Tuning an antibody against an SCP domain

The target is an SCP domain-containing protein from Lophotrochozoa, and the sequence used here may be just one domain of it. The site spans helices, strands and neighbouring loops, mixing greasy and polar side chains.

Target sequence: MGCCYSQIFKSKDLSAFAQKWAEHLAASNSFQHSDCMHKGDRLGENIACKWSSSGGDYSGKEACDQWYSEISKHDFKNEPRATGTGHFTQMVWKGSKEIGVGKAKTSGGKVIVVASYRPAGNLVGSYKENVNPPK

Starting antibody Fv: VH: QVQLQESGPGLVKPSETLSLTCAVSGHSILSDDSWGWIRQPPGRGLEWIGSIFNGGNTETNPSLKSRATISVDTSKNQFSLKLNSVTAADTAVYYCARGPLLQFIFDYWGQGTLVTVSS VL: DIQLTQSPSFLSASVGDRVTIICRASQGIGKNLAWYQQKPGKAPKLLIYAASKLQSGVPSRFSGSGSGTEFTLTISSLQPEDFATYYCQQDFREPPTFGQGTKVEIK

Folding the sequences together gives this model.
Amino acid sequence: MGCCYSQIFKSKDLSAFAQKWAEHLAASNSFQHSDCMHKGDRLGENIACKWSSSGGDYSGKEACDQWYSEISKHDFKNEPRATGTGHFTQMVWKGSKEIGVGKAKTSGGKVIVVASYRPAGNLVGSYKENVNPPK
Amino acid sequence: QVQLQESGPGLVKPSETLSLTCAVSGHSILSDDSWGWIRQPPGRGLEWIGSIFNGGNTETNPSLKSRATISVDTSKNQFSLKLNSVTAADTAVYYCARGPLLQFIFDYWGQGTLVTVSS
Amino acid sequence: DIQLTQSPSFLSASVGDRVTIICRASQGIGKNLAWYQQKPGKAPKLLIYAASKLQSGVPSRFSGSGSGTEFTLTISSLQPEDFATYYCQQDFREPPTFGQGTKVEIK
Repeated sequence: MGCCYSQIFKSKDLSAFAQKWAEHLAASNSFQHSDCMHKGDRLGENIACKWSSSGGDYSGKEACDQWYSEISKHDFKNEPRATGTGHFTQMVWKGSKEIGVGKAKTSGGKVIVVASYRPAGNLVGSYKENVNPPK
Repeated sequence: QVQLQESGPGLVKPSETLSLTCAVSGHSILSDDSWGWIRQPPGRGLEWIGSIFNGGNTETNPSLKSRATISVDTSKNQFSLKLNSVTAADTAVYYCARGPLLQFIFDYWGQGTLVTVSS
Repeated sequence: DIQLTQSPSFLSASVGDRVTIICRASQGIGKNLAWYQQKPGKAPKLLIYAASKLQSGVPSRFSGSGSGTEFTLTISSLQPEDFATYYCQQDFREPPTFGQGTKVEIK
């Protein structure tokens, strides 16, 4: 559960990448994935945000819970076709070995969380072998 | 093509609960987007009520936080608003709308439904 | 809450005119401003986001500019279908808030 499974390693260089992108999004107030390229590697990427105007923070755990909730509608038997479960499938993607996490806050109180994964998940044709139903 | 459609009673008595549902078609509510409720009293301006994200996280206008509950039914691709203890001041056209991930701006709107609070 | 004040509240213009609407924020909001068009009996339609970015499908006669506390929506050549009420909206700080509206009437 959460952004990190026990089998995936937290990477300092991916966290730096994710942090830089979170800071970029916070400065520009634009929703957009990065180009997802780092040192020649294609990365997977999940993005989430929340307002913290009441003084609360938005944790990596809260972002991961939001992404993981897509499990309730994921079709484990068929290849997805541009549907809304891609955050979940990237999180649990067996082929992804490293994760980096970044977090930034706008001056207006929006908290942005970025998670970067290496190797990238969500490869067309590979979902069944990388995304298993929960036991 | 994203489409949103509000439904619910058009007349609600004072002190009761206003309940509305937004059916979303052409797109999954589990996408990277937020799903919001905005209201407009007749002849007046717009007020954001709140938004819900995939997974049930919500943001609610502080002015309405004690009375408003926004929820999602992912199996039906629907999200809902409950507003407790209504008064005549809650009479408005209620819209549901889609917002891009990191912005609370709304690029697709439902048709709107008038809810009148009257004895 | 961040208050948005639009000027003018009403205007009348002829087809072909250049129309300018101003939105002023009670505090700096960077470029976190959107513009909507609303026709009677219809939902608002997003025109401009991030102060100046044109939403897909919106005619190029619409443009936005500004940052900080003062923003402008411009219609370069008013068309008969542009009579409507226009709203600005900020998403810089919770709650997102809307201006009071500007009604544009076609002569």

Antibody residues carry HC for heavy chain or LC for light chain, and residues with neither belong to the target. Numbering runs sequentially along each chain. All structures and binding effects here are computed, and none is measured. Each trial alters the working design, meaning the best so far, and is compared with it.

What happens on changing HC proline 100 to aspartate? The proline, in the third heavy loop, has no lasting contact with the target. Computed binding goes down, and the starting design stays. The model cannot place this variant reliably, so contacts offer no explanation.

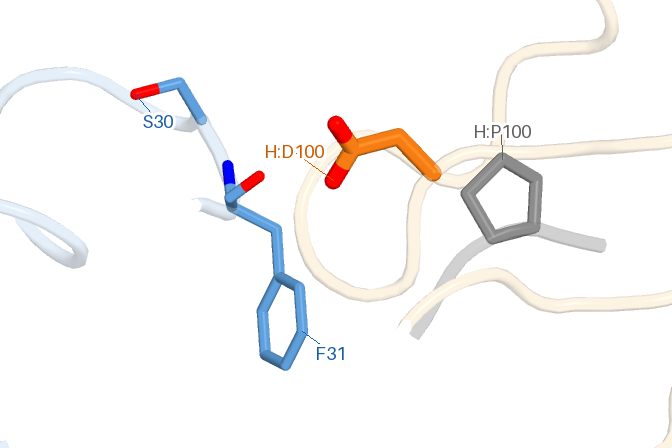
HC proline 100 to aspartate near Ser30 and Phe31, with the old side chain gray, the new one orange and target residues blue. Each close-up shows one of several predicted models, with close polar atoms joined by dashes; the text follows the consensus of the predictions, so the two can differ.

What about HC phenylalanine 53 to methionine, HC leucine 102 to isoleucine and HC glutamine 103 to serine? HC Phe53 grazes Cys49 and Gln66, and HC Gln103 brushes Asn29, Ser30, Phe31 and Lys110. HC Leu102 nestles among Leu25, Phe31, Ile47, Cys49 and Ile112, its backbone hydrogen-bonding to Lys110. The predicted effect is positive, and all three swaps are kept. HC Met53 settles against Cys49 and HC Ser103 against Phe31. HC Ile102 keeps Leu25, Cys49 and Ile112, while HC Leu101 picks up Ile47. The loops may fit this greasy patch better, though no single swap can take the credit.

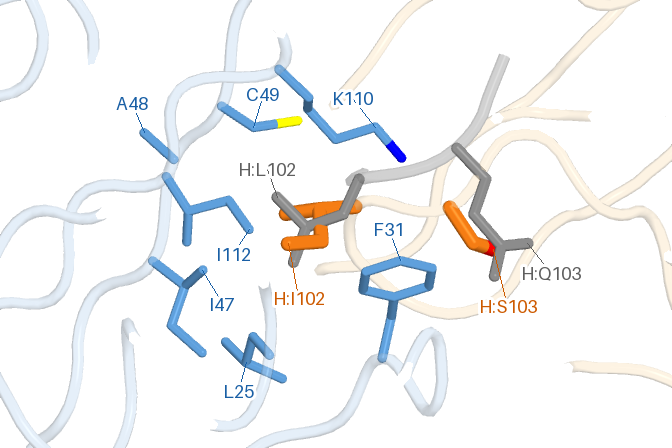
HC leucine 102 to isoleucine and HC glutamine 103 to serine, with Leu25, Phe31, Cys49 and Ile112.

How does the design respond to HC asparagine 54 to leucine, HC glycine 56 to alanine and LC phenylalanine 92 to histidine? HC Asn54 hydrogen-bonds to His87, HC Gly56 has no regular partner, and LC Phe92 rests on Ser107 and Gly108. The variant is expected to be a much weaker binder and is set aside. No dependable pose emerges. Leucine cannot make asparagine's side-chain hydrogen bonds, which is one possible cause.

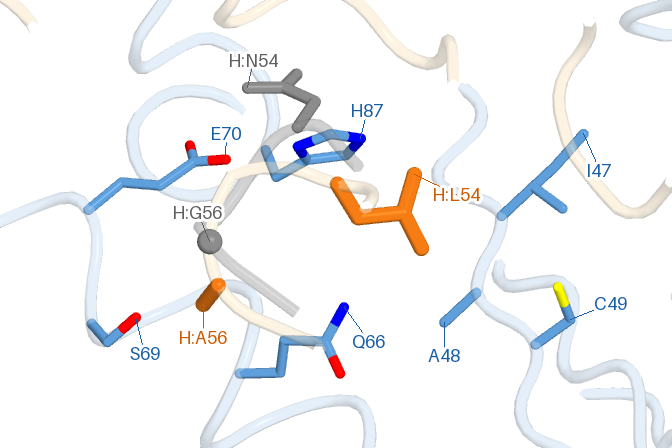
HC asparagine 54 to leucine and HC glycine 56 to alanine, near Gln66, Glu70 and His87.

And if HC asparagine 54 to leucine is paired with HC glutamate 59 to histidine? HC Asn54 meets His87, while HC Glu59 lies against Trp51 and hydrogen-bonds to its backbone. Computed binding goes down sharply, so neither swap stays. The placement is again uncertain. Both swaps disturb polar contacts of the second heavy loop, and either could be responsible.

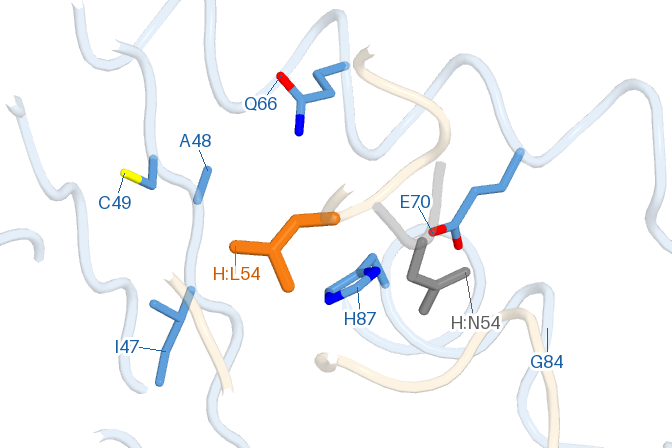
HC asparagine 54 to leucine beside Gln66, Glu70 and His87.

What comes of combining HC proline 100 to aspartate with LC phenylalanine 92 to histidine? HC Pro100 now skims Phe31, and LC Phe92 still covers Ser107 and Gly108. The pair is expected to give a stronger binder and joins the working design. LC His92 keeps the same partners, and its polar ring may suit that small loop. HC Asp100, HC Asp32 and HC Ile102 close in around Asn29, Ser30 and Phe31, although HC Ser103 lets go of Phe31 and HC Leu101 of Gln32. Since the aspartate fared worse alone in the starting design, its value may depend on the surrounding swaps.

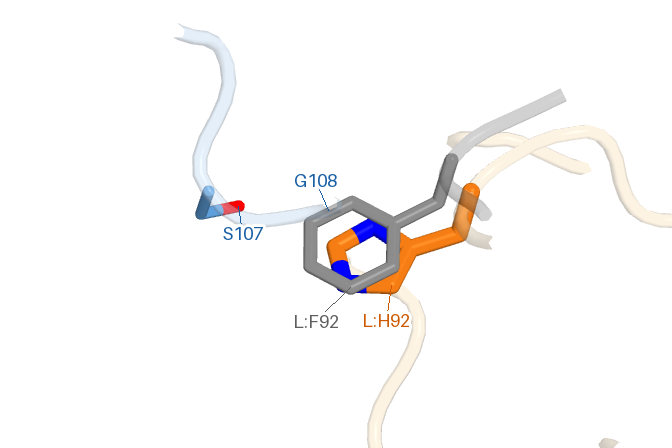
LC phenylalanine 92 to histidine beside Ser107 and Gly108.

What does HC glycine 55 to tyrosine do? The glycine makes no persistent contact. Computed binding is essentially unchanged, and the glycine stays. The tyrosine reaches Ala48, Gln66 and Trp67 and hydrogen-bonds to the Cys49 backbone. LC Glu94 moves closer to Ser53, but HC Leu101 loses Ile47. The gains may be offset by that loss or by stiffening the loop.

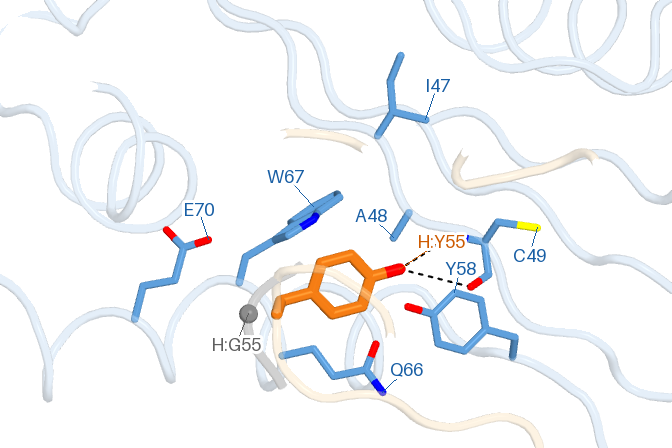
HC glycine 55 to tyrosine among Ala48, Cys49, Gln66 and Trp67.

How about HC leucine 30 to isoleucine with LC proline 96 to serine? HC Leu30 leans on Gly84, and LC Pro96 just reaches Trp51. The predicted effect is negative, so both are dropped. The new residues keep those contacts, but HC Thr74 in the framework parts from Lys73. Altered loop shape is a possible cause, though the contacts say little.

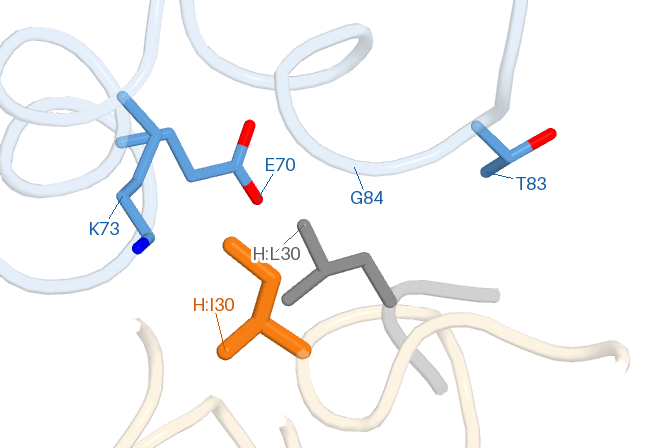
HC leucine 30 to isoleucine near Lys73, Thr83 and Gly84.

What follows from HC glycine 55 to tryptophan and LC aspartate 91 to leucine? HC Gly55 has no fixed partner, whereas LC Asp91 hydrogen-bonds to Asn29 and holds Lys110 through a backbone hydrogen bond and a salt bridge. Computed binding goes down steeply, and the working design stands. No trustworthy pose is found. As tyrosine is tolerated at HC position 55, suspicion leans toward placing leucine among polar partners, though the bulkier tryptophan could also interfere.

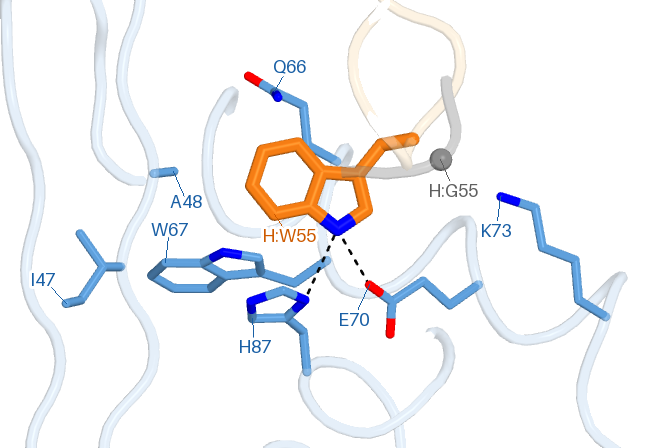
HC glycine 55 to tryptophan near Gln66, Trp67, Glu70 and His87.

What does HC glutamate 59 to histidine do alone? The glutamate lies along Trp51 and hydrogen-bonds to its backbone and to Ser54. The predicted effect is strongly negative, and the glutamate remains. The variant has no reliable pose, but here the loss belongs to a single swap. This spot, next to Lys50, may prefer a flexible, negatively charged side chain to a ring.

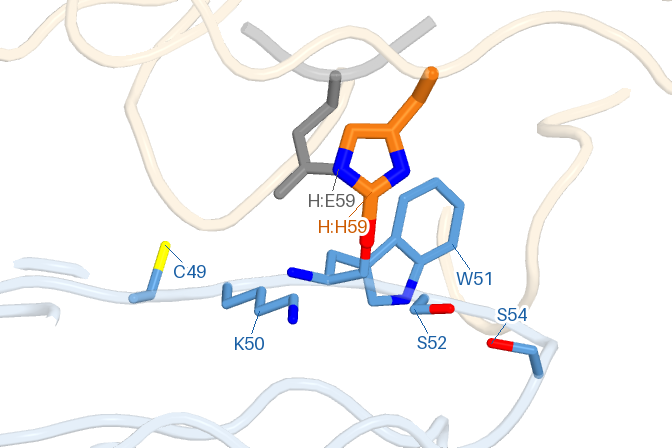
HC glutamate 59 to histidine beside Lys50, Trp51 and Ser54.

What about HC isoleucine 102 to tyrosine with LC asparagine 32 to histidine? HC Ile102 is surrounded by Leu25, Asn29, Ser30, Phe31, Cys49 and Ile112, with a backbone hydrogen bond to Lys110. LC Asn32 hydrogen-bonds to Asn29. This is expected to be a far weaker binder and is not kept. The model cannot settle on a placement. Tyrosine may be too large for so enclosed a spot, although it is not tested alone.

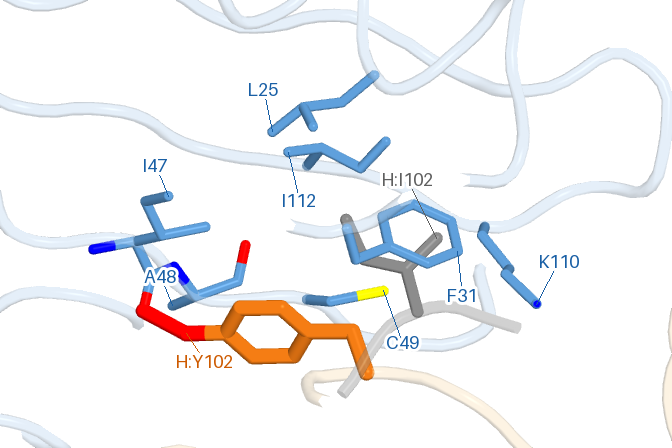
HC isoleucine 102 to tyrosine among Leu25, Phe31, Cys49 and Ile112.

How do HC leucine 30 to alanine, LC aspartate 91 to lysine and LC glutamate 94 to aspartate fare together? The original residues meet Gly84, Asn29 and Lys110, and Trp51 and Ser53, respectively. Computed binding goes down a long way, and all are discarded. Without a credible pose, the cause is a guess: the new lysine may repel Lys110, and the shortened side chains may fall short of their partners.

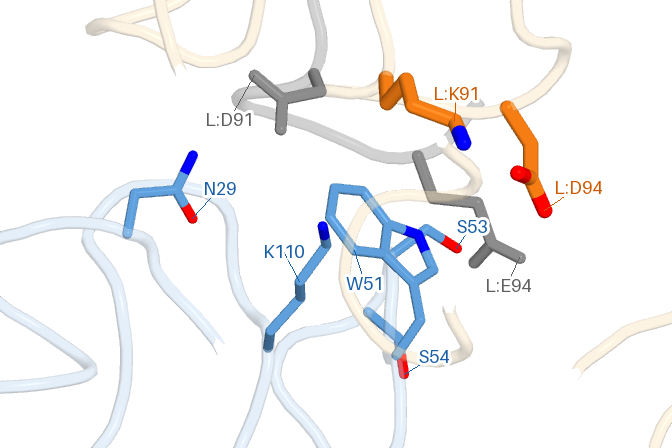
LC aspartate 91 to lysine and LC glutamate 94 to aspartate, with Asn29, Trp51, Ser53 and Lys110.

What is the effect of HC serine 28 to asparagine with HC aspartate 100 to asparagine? HC Ser28 brushes Thr83, and HC Asp100 sits against Phe31. The predicted effect is neutral, leaving the working design as it is. HC Asn28 only skims Ala82, Thr83 and Gly84, and HC Asn100 keeps Phe31. The negative charge at HC position 100 therefore seems dispensable.

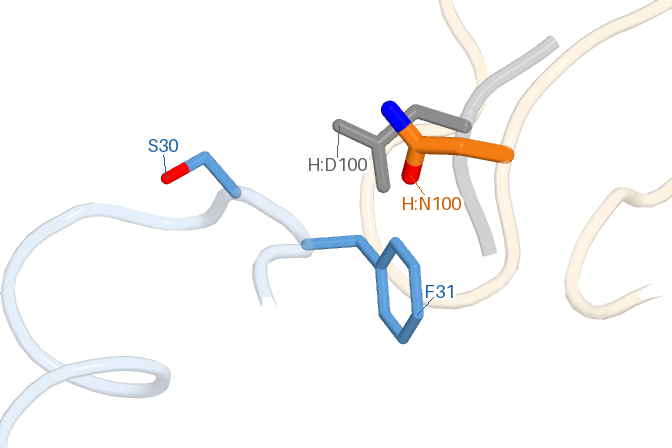
HC aspartate 100 to asparagine beside Ser30 and Phe31.

What happens with HC phenylalanine 104 to methionine? The ring touches Trp51 and Lys110. Computed binding goes up, and the swap is carried forward. Methionine keeps both partners, and HC Ser34, HC Trp48 and HC Ser51 now gather around the target's Trp51, even as LC Asp91 loses its salt bridge to Lys110. A slimmer, more flexible side chain probably lets Trp51 sit deeper against the heavy chain.

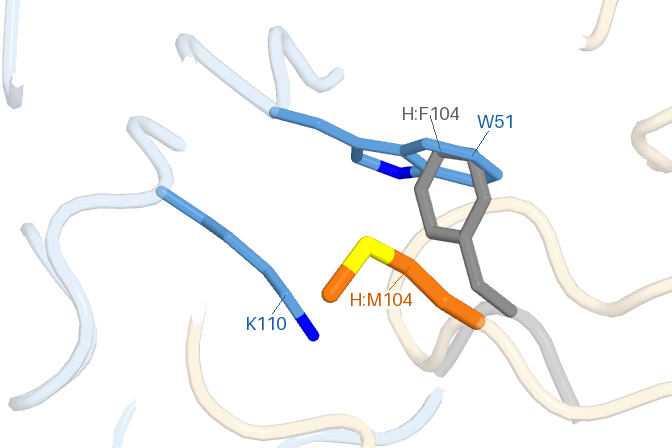
HC phenylalanine 104 to methionine beside Trp51 and Lys110.

What about HC serine 51 to asparagine, HC isoleucine 102 to leucine and LC aspartate 91 to asparagine? HC Ser51 touches Trp51. HC Ile102 fills its greasy pocket, with backbone hydrogen bonds to Trp51 and Lys110, and LC Asp91 hydrogen-bonds to Asn29 and Lys110. The variant is expected to be a weaker binder and is left behind. Packing largely survives, and HC Leu101 gains Cys49. However, HC Leu102 lacks the bond to Trp51, LC Asn91 keeps only its backbone bonds, and HC Asn57 releases Gln66. These polar losses may add up.

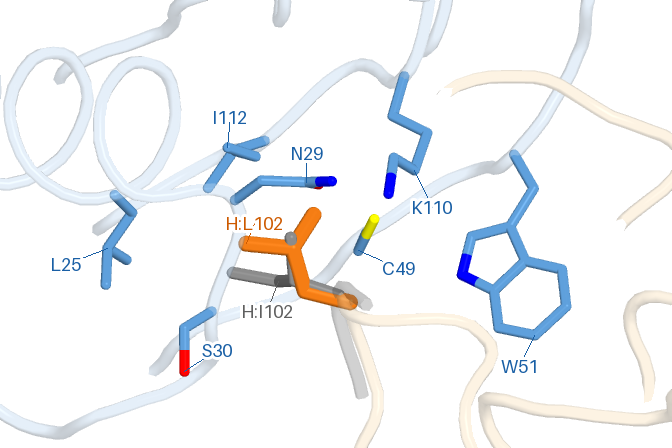
HC isoleucine 102 to leucine, with Leu25, Cys49, Trp51, Lys110 and Ile112.

How does LC asparagine 32 to histidine do alongside LC arginine 93 to glutamate? LC Asn32 hydrogen-bonds to Asn29, and LC Arg93 grazes Gly108. Computed binding holds about level, and neither swap is adopted. LC His32 touches Asn29 without the hydrogen bond, LC Asp91 loses its backbone bond there, and LC Glu93 settles on Gly108. Histidine's tolerance here points toward HC Tyr102 as the earlier problem.

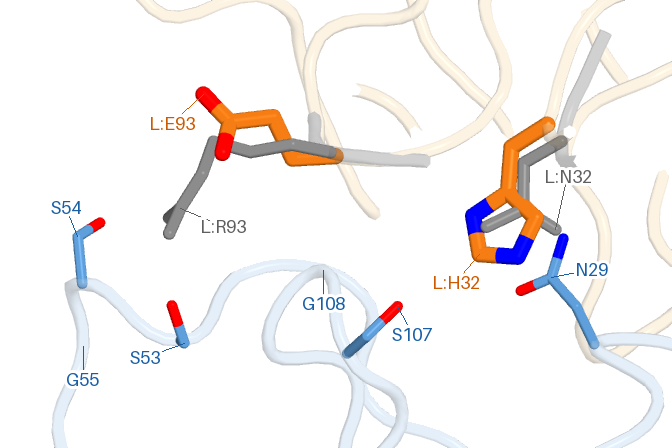
LC asparagine 32 to histidine and LC arginine 93 to glutamate, near Asn29, Ser107 and Gly108.

What do HC asparagine 54 to leucine and HC glutamate 59 to histidine do in the current working design? HC Asn54 now hydrogen-bonds to Gln66, and HC Glu59 still holds Trp51. The predicted effect is heavily negative, and both are rejected. HC Leu54 touches His87 and bonds to Gln66 through its backbone. HC His59 meets Lys50 and keeps the bond to the Trp51 backbone. The LC Asp91 salt bridge returns, but HC Ser34, HC Trp48 and HC Ser51 all lose Trp51. Histidine may therefore cost more by unseating Trp51 than by breaking a hydrogen bond.

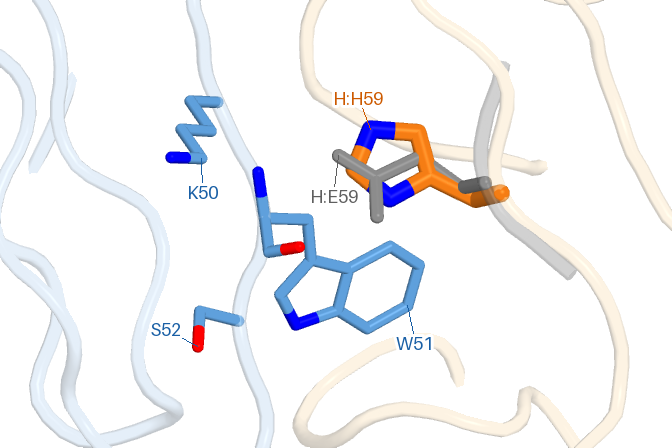
HC glutamate 59 to histidine beside Lys50, Trp51 and Ser52.

What comes of HC glutamate 59 to tryptophan, HC serine 103 to glutamine and LC glutamate 94 to isoleucine? Both glutamates flank Trp51, with LC Glu94 also touching Ser52 and hydrogen-bonding to the Ser53 backbone. HC Ser103 lightly brushes Asn29, Ser30, Trp51 and Lys110. Computed binding goes down drastically, and none is kept. No convincing pose appears. Greasy replacements for both glutamates plausibly suit this loop's polar backbone poorly.

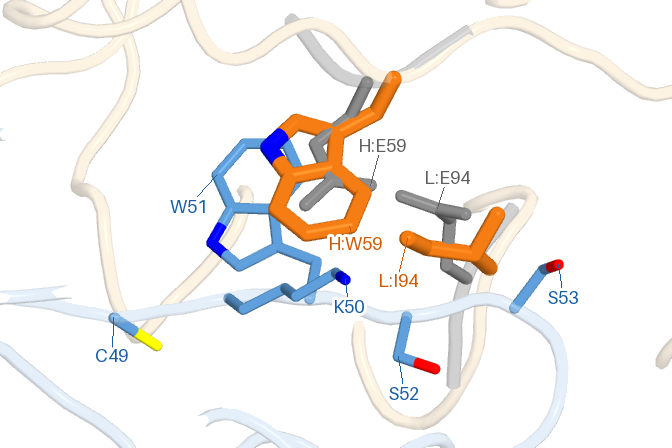
HC glutamate 59 to tryptophan and LC glutamate 94 to isoleucine, overlaid on the earlier design's pose near Trp51, Ser52 and Ser53.

The best design overall carries HC Met53, HC Asp100, HC Ile102, HC Ser103, HC Met104 and LC His92. It is expected to be a much stronger binder than the start, with moderate confidence in its modelled interface.

Final sequence: VH: QVQLQESGPGLVKPSETLSLTCAVSGHSILSDDSWGWIRQPPGRGLEWIGSIMNGGNTETNPSLKSRATISVDTSKNQFSLKLNSVTAADTAVYYCARGDLISMIFDYWGQGTLVTVSS VL: DIQLTQSPSFLSASVGDRVTIICRASQGIGKNLAWYQQKPGKAPKLLIYAASKLQSGVPSRFSGSGSGTEFTLTISSLQPEDFATYYCQQDHREPPTFGQGTKVEIK

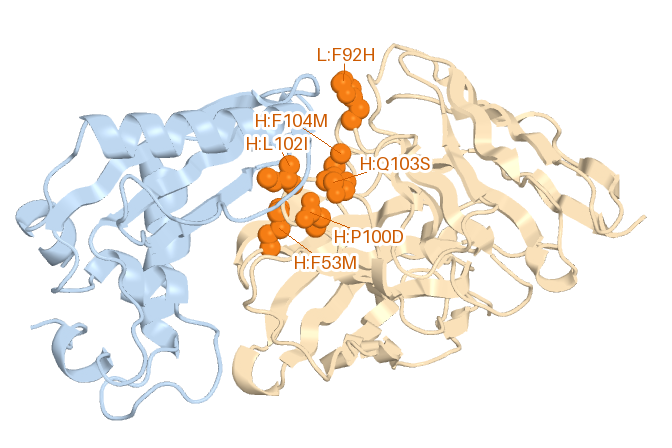
The final complex, with the target pale blue, the antibody pale orange and side chains that differ from the start as orange spheres.

So what does this target want? The predictions favor compact, greasy side chains at HC positions 101 and 102, covering the patch formed by Leu25, Phe31, Ile47, Cys49 and Ile112. They also favor room around Trp51, with flexible methionine at HC position 104, the one gain traced to a single swap. HC Met53 and the small HC Ser34 and HC Ser51 line the same cradle.

Around these, the predictions favor polar partners: HC Glu59 and LC Glu94 for the loop from Trp51 to Ser53, HC Asn54 for Gln66, and LC Asp91 for Asn29 and Lys110. HC position 100 accepts aspartate or asparagine beside Phe31. The clearest thing to avoid is histidine at HC position 59. Tyrosine at HC position 102, leucine at HC position 54, and leucine or lysine at LC position 91 also look risky, though each appears only alongside other swaps. Extra contacts alone, as with HC Tyr55, need not improve predicted binding.